Antibody Fv mutations against a putative pterin-4-alpha-carbinolamine dehydratase

The target is a bacterial putative pterin-4-alpha-carbinolamine dehydratase: MEKLRKEEAQDLIKRLKNWKLQDEQISAQWQFTDFTEAMVFINKVAILAERHGHHPEIFNVYNRVRLTLTTHDAGGLTQKDFDLAMAIDELLS

The starting Fv, with VH and VL each numbered sequentially, is: VH: QITLKESGPTLVKPTQTLTLTCTVSGFSLTKYHVNWIRQPPGKALEWLGVITYKGKKRYNAAFMSRLTITKDNSKNQVVLTMNNMDPVDTATYYCARTGSIVSASDSEYWGQGTLVTVSS VL: DIQMTQSPSSLSASVGDRVTITCKASQDIGDFLAWYQQKPGKAPKLLIYDADDLETGVPDRFSGSGYGTDFTFTISSLQPEDIATYFCQQSLWLIWTFGQGTKLEIK

Co-folded model of the target and the binder:
């Protein structure tokens, strides 16, 4: 899996609605109505992650969820990070 | 351009029901929560309630017995209804969109506010 | 109900001074804390969200810190245009509670 160039990552981030690019990773954060809604979202993300063979860092406290994506083996961002982020954005469309 | 604008009566008599409409433009109510806030003249901000992107509601406990928030996604309108108005309810009323449910990268937007005076 | 206790209620300082305002939550709210600036006749303007993140376009002389129950808002070098009332606000569970406000004046 090949690390994306800075220009490629900057173009791909424009296709995402809700993700920030910083420090060789992309991240997004959501606040839901309650913990149950947050956990449902986390489980839907887990299903996508297994299907893509690529997994985010998942942080949850109360009704907040934060996801962070990077490709550790590549030392930065790859197409896998953006593919999963796009699929996650679609969960909330 | 993202805008929120409060509209409705500026003068209400005691015991009457206030209905305010927040008309939004530049974003979808299916993707954002909308809050109602008020501020009595010279006093602190008071949160009234929120309607979520999915239409779930949460209200300030002090107002929940007389407060209703509804929305119409297709008309881009969020409606505040507050029963049994009293002179202490005189305030500037605001609607506000928080950042997206999906990202802190979205800005928060407030309407300009509308002053509602409750008097005989 | 989560209560927010803000202090001081008013503050007078000179241009160039470091200004500090504090808020205490009645229970642990993590970093679900925002700071707003409000000028007379205007809607509040969000300055800081998630306790320490600057909103887009906000000057870096503004900062926030804290986690849990104790939060601090700082203006590192007060400017004349910073005359305003400042509010903290918690947002845990999509329920908002504002502090009572701090009126900031310049000597």

All structures and binding outcomes here are computed predictions, not measurements.

What does mutating VH Arg58 to Met do to binding? It leaves predicted binding about unchanged, so the starting design remains the template, the best design so far. Both side chains at this CDR-H2 position only graze target Thr33. The salt bridge from VH Lys56 to target Asp34 disappears at no evident cost.

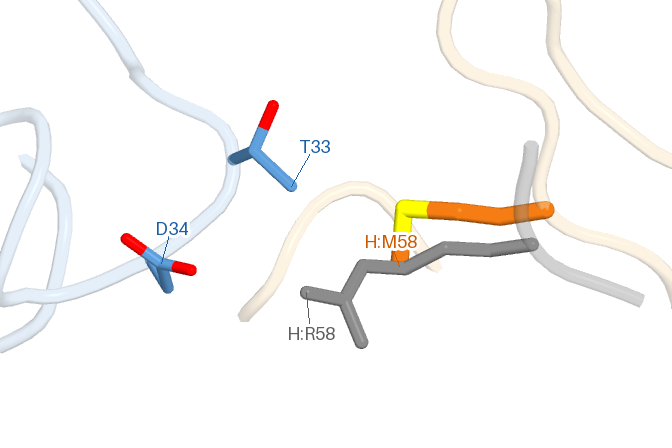
VH Arg58 (gray) to Met (orange), with target Thr33 and Asp34 in blue. These views use one predicted model apiece and draw its polar contacts as dashes; the text follows the consensus of the predictions, so the two can differ.

Suppose VH Ser105 is changed to Met: is that an upgrade? No, it is predicted to be a wash, and the template stays. In CDR-H3, serine brushes target Lys17, whereas the longer methionine rests against target Asn18, Trp19 and Lys20. VH Lys31 also meets target Ser93, but VH Lys56 loses its salt bridge. More contact need not mean a better design.

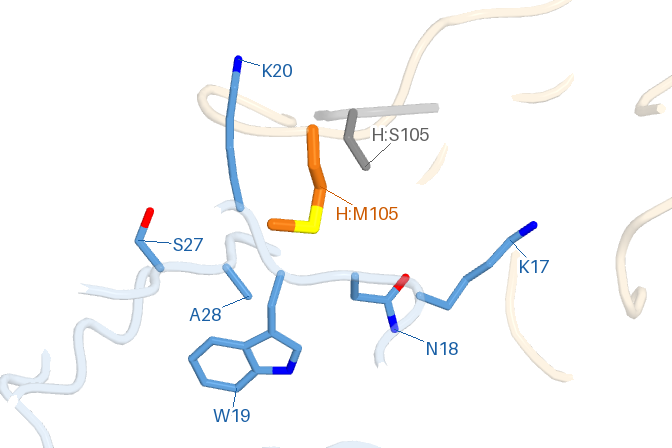
VH Ser105 to Met, near target Lys17, Asn18, Trp19 and Lys20.

If VL Asp50 is mutated to Ser, does the Fv lose its grip? No, its modelled grip stays about the same, and the mutation is set aside. This CDR-L2 aspartate hydrogen-bonds to target Gln29, while serine scarcely reaches target Gln29 and Arg64. A new backbone hydrogen bond between VH Ser100 and target Gln31 may compensate.

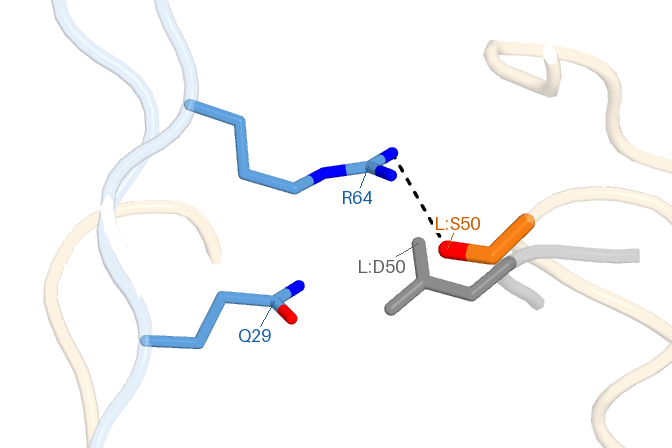
VL Asp50 to Ser, with target Gln29 and Arg64.

Do VH Thr52 to Ser and VH Ser100 to Asp together make the Fv stick better? No, predicted binding stays roughly where it was, and neither is kept. In CDR-H2, serine turns a glancing contact with target Thr33 into packing and a hydrogen bond. In CDR-H3, VH Ser100 has no steady partner, and aspartate only skims target Trp30 and Gln31.

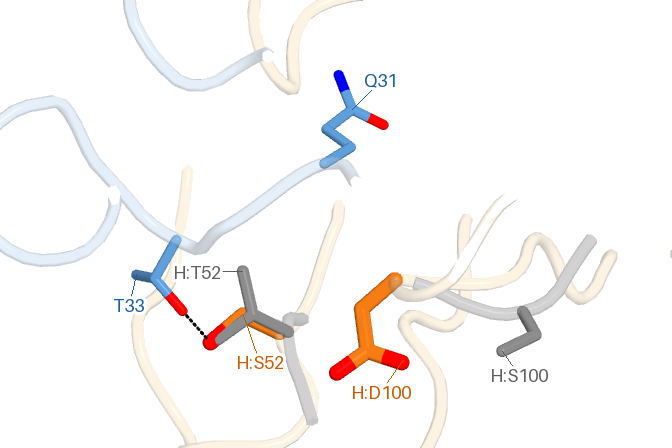
VH Thr52 to Ser and VH Ser100 to Asp near target Gln31 and Thr33, with the old binder laid onto the new pose.

What happens to binding on introducing VH Lys54 to Tyr? Predicted binding decreases, so lysine stays. This CDR-H2 residue lies just within reach of target Glu37, and its positive charge may suit that acidic neighbor. The variant cannot be placed reliably on the target, however, so its contacts offer no explanation.

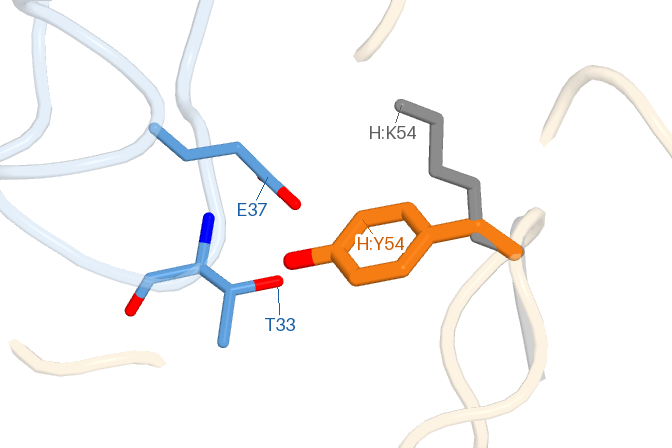
VH Lys54 to Tyr, laid onto the template's pose beside target Thr33 and Glu37.

Is a variant with VH Ile101 to Ala and VL Trp93 to Gly stronger or weaker than the template? It is predicted to be stronger, and becomes the new template. In CDR-H3, alanine, like isoleucine, makes only light contact around target Trp30 and Gln31. In CDR-L3, tryptophan's packing against target Tyr62 and Asn63 gives way to a hydrogen bond from the glycine backbone to target Gln31.

VL Phe32 also gains target Val61, while VL Leu94 leaves target Thr33. Removing bulk may let the loops settle against the target strand that carries Gln31, though this step cannot credit either mutation alone.

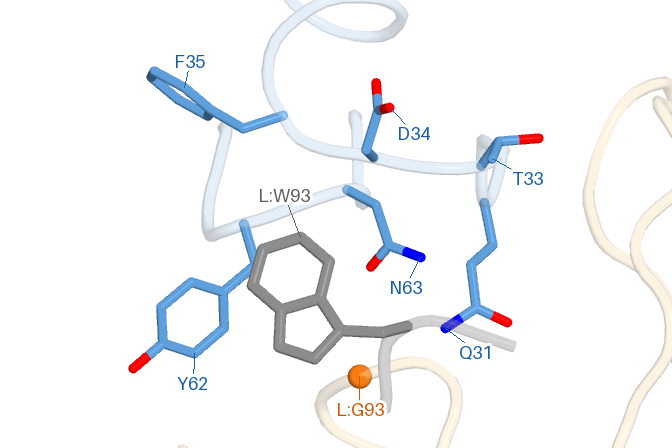
VL Trp93 to Gly, with target Gln31, Thr33, Tyr62 and Asn63.

What do VL Asp31 to Tyr and VL Phe32 to Tyr do to binding? Together they impair predicted binding, and both are dropped. The first trades a CDR-L1 salt bridge to target Arg66 for a hydrogen bond to it and packing against target Phe59 and Arg66. The second keeps target Val61 and Arg64 but loses Phe59 and Arg66. Elsewhere, VH Ala101 gains packing with target Phe32, and VH His33 loses packing with target Gln31. The missing charge pair is a plausible cause, but neither mutation is tested alone.

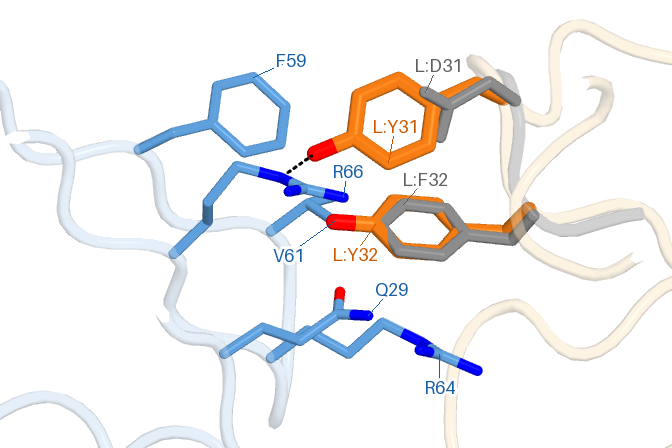
VL Asp31 to Tyr and VL Phe32 to Tyr, with target Phe59, Val61, Arg64 and Arg66.

Would changing VH Tyr53 to Lys be an upgrade? No, it is a large predicted downgrade, and the template stands. This CDR-H2 tyrosine lies against target Phe32 and Glu37 and hydrogen-bonds to the latter. Lysine could in principle pair with glutamate, yet no dependable bound arrangement emerges. The ring may supply a shape that a flexible, charged chain cannot.

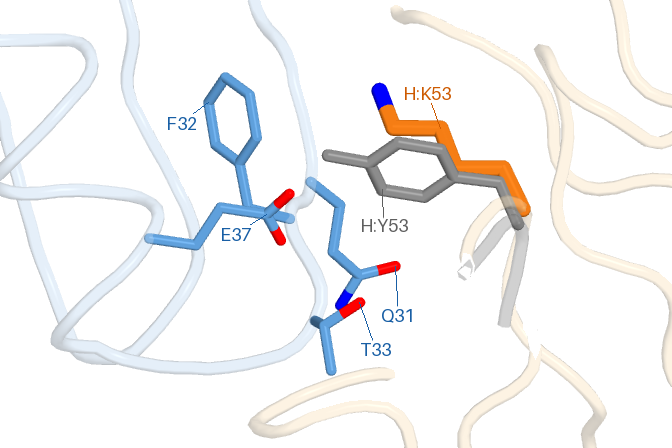
VH Tyr53 to Lys, laid onto the template's pose near target Phe32 and Glu37.

With VH Ser100 mutated to Ile, does the grip loosen? No, the modelled grip tightens, and this variant becomes the template. The backbone hydrogen bond to target Gln31 persists, and isoleucine adds packing against target Trp30 and Phe32. A branched hydrocarbon probably suits these aromatic rings better than a small polar group, outweighing the packing that VH His33 loses with target Gln31.

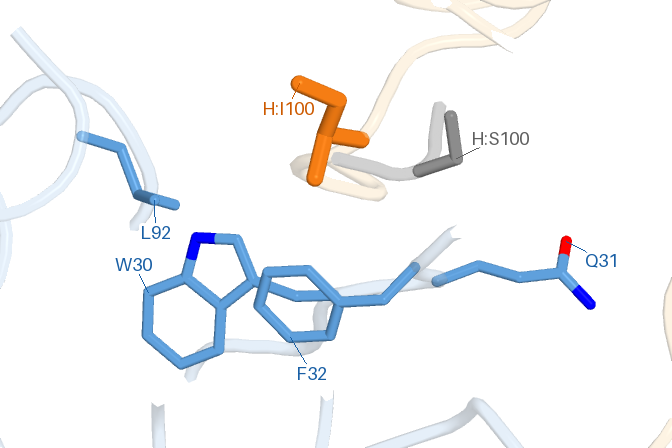
VH Ser100 to Ile, with target Trp30, Gln31, Phe32 and Leu92.

Does VL Leu92 to Ser help the Fv stick? No, it makes predicted binding worse, so leucine stays. From CDR-L3, leucine covers target Val61 and Tyr62, whereas serine merely brushes target Gln31. VL Phe32 also loses target Phe59, Val61 and Arg66, suggesting that bulk here supports the neighboring loop. A new hydrogen bond from the VL Ser91 backbone to target Gln31 does not make up the difference.

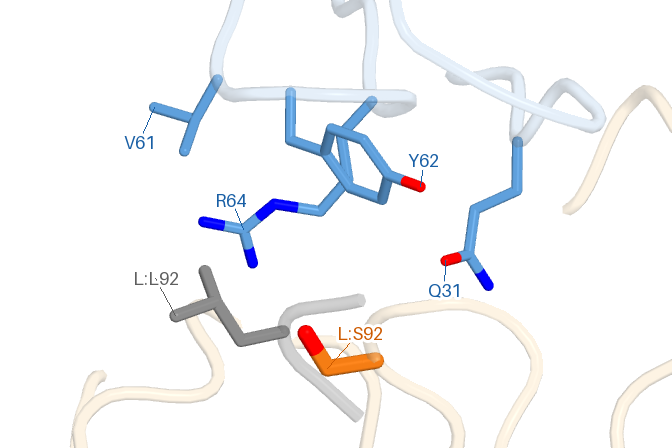
VL Leu92 to Ser, with target Gln31, Val61, Tyr62 and Arg64.

What happens when VH Ala101 is changed to Val? Computed binding stays put, and the template keeps alanine. Both sit against target Asn18. The larger valine also reaches target Trp30, but VL Leu94 loses its packing with target Gln31, so the changes may cancel.

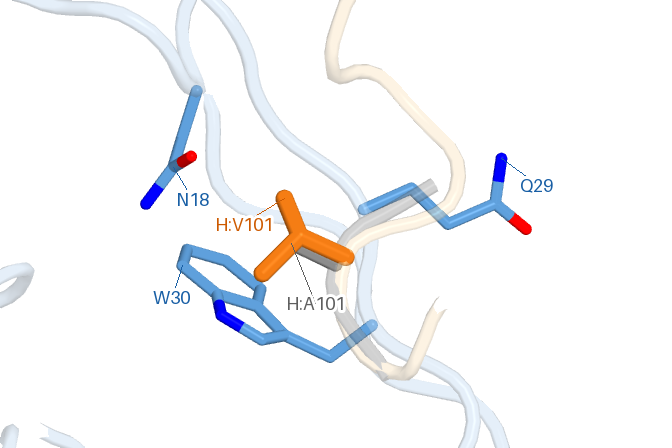
VH Ala101 to Val, with target Asn18, Gln29 and Trp30.

Is the VL Leu92 to Tyr variant a stronger or weaker binder? Neither: it is predicted to be about on par, and is not carried forward. Tyrosine holds target Val61 but not Tyr62. VL Asp50 gains a salt bridge to target Arg64, while VL Phe32 loses target Phe59 and VL Gly93 loses its bond to target Gln31. Taken with the serine step, this suggests that the position needs enough bulk to reach target Val61.

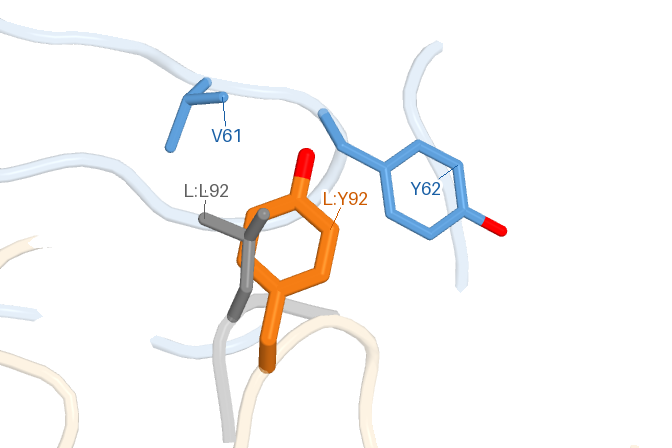
VL Leu92 to Tyr, with target Val61 and Tyr62.

What does VH His33 to Gln do to binding? It impairs predicted binding, so histidine is retained. This CDR-H1 residue hydrogen-bonds to the backbone of target Gln31, a residue that glutamine hardly contacts. The rigid ring probably positions its polar group better than a flexible amide does. VL Leu94 also slips off target Gln31, although VH Tyr53 gains packing with target Phe32 and a hydrogen bond to the target Thr33 backbone.

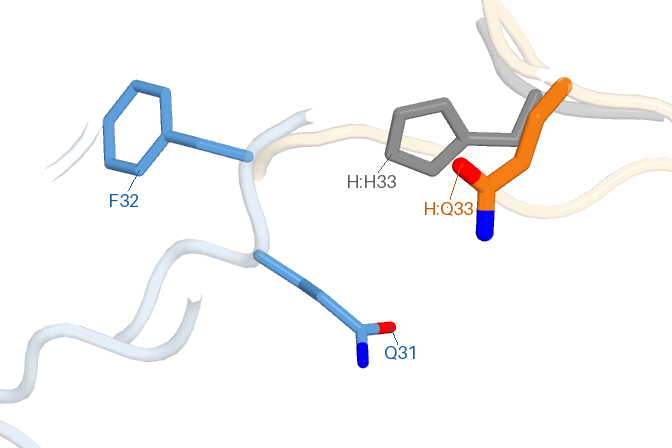
VH His33 to Gln, with target Gln31 and Phe32.

Suppose VH Thr52 is changed to Asn: is that an upgrade? No, it is a predicted downgrade, and the template is unchanged. Both residues pack against target Thr33 and hydrogen-bond to it, so the losses lie elsewhere. VH Tyr53 stops packing against target Glu37, and VL Gly93 and VL Leu94 lose their contacts with target Gln31. The longer side chain may nudge these surfaces apart.

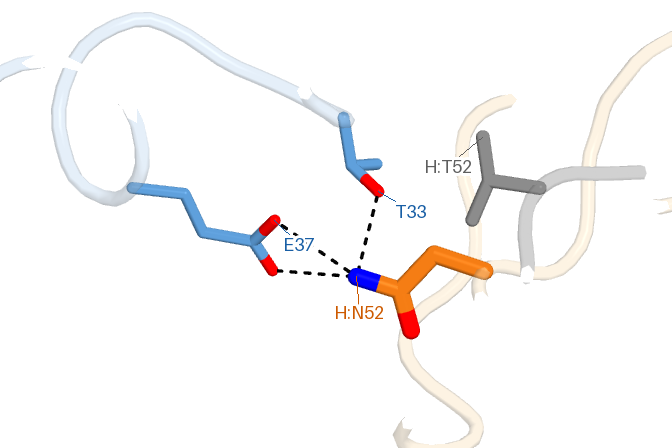
VH Thr52 to Asn, with target Thr33 and Glu37.

If VH Thr52 is mutated to Gly, does the Fv lose its grip? No, its grip is predicted to tighten, making this the new template. Glycine gives up the hydrogen bond and packing with target Thr33, and VH Tyr53 and VH Lys54 let go of target Glu37. In exchange, VH His33 packs against target Phe32, VH Lys56 packs against target Asp34, and the VH Gly99 backbone hydrogen-bonds to target Gln31. Extra room or flexibility may let VH seat more closely along the strand.

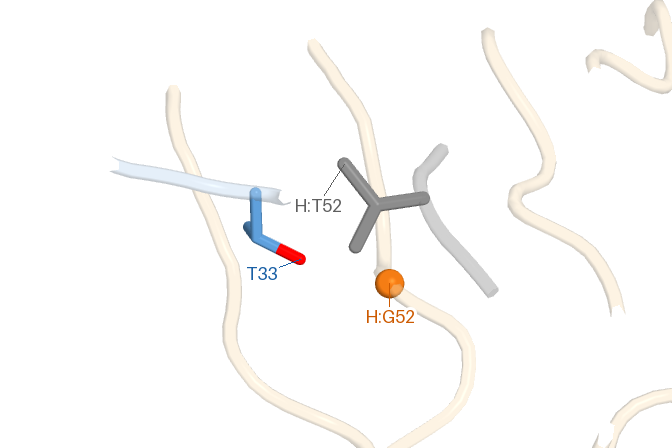
VH Thr52 to Gly, with target Thr33.

The best design overall carries VH Thr52 to Gly, VH Ser100 to Ile, VH Ile101 to Ala and VL Trp93 to Gly. It is predicted to bind far better than the start, with a confidently modelled interface.

Its sequence is: VH: QITLKESGPTLVKPTQTLTLTCTVSGFSLTKYHVNWIRQPPGKALEWLGVIGYKGKKRYNAAFMSRLTITKDNSKNQVVLTMNNMDPVDTATYYCARTGIAVSASDSEYWGQGTLVTVSS VL: DIQMTQSPSSLSASVGDRVTITCKASQDIGDFLAWYQQKPGKAPKLLIYDADDLETGVPDRFSGSGYGTDFTFTISSLQPEDIATYFCQQSLGLIWTFGQGTKLEIK

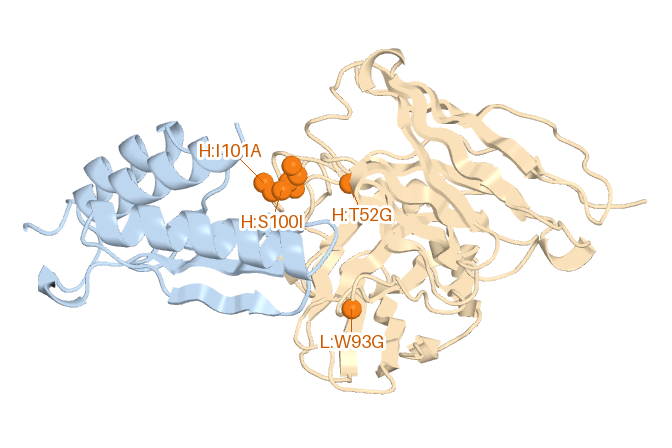
The final complex, with the target pale blue, the Fv pale orange and side chains that differ from the start as orange spheres.

The predictions favor a binder that hydrogen-bonds along the target strand from Gln29 to Gln31. VH Ile100 and VH Val102 pair backbone to backbone with target Gln31 and Gln29, respectively, supported by VH His33 and VH Gly99. A hydrophobic side chain at VH 100 covers target Trp30 and Phe32. Glycine is favored at VH 52, as is the combination of a small residue at VH 101 with glycine at VL 93.

Around this center, the favored design sets VL Phe32 against target Phe59, Val61, Arg64 and Arg66, with leucine or tyrosine at VL 92 reaching target Val61. Its acidic VL Asp31 and VL Asp50 meet target Arg66, VL Asp53 meets target Lys20, and basic VH Lys56 meets target Asp34.

The changes to avoid are serine at VL 92, paired tyrosines at VL 31 and 32, glutamine at VH 33, asparagine at VH 52 and tyrosine at VH 54. Above all, the predictions disfavor lysine in place of VH Tyr53, although the final contacts do not explain why.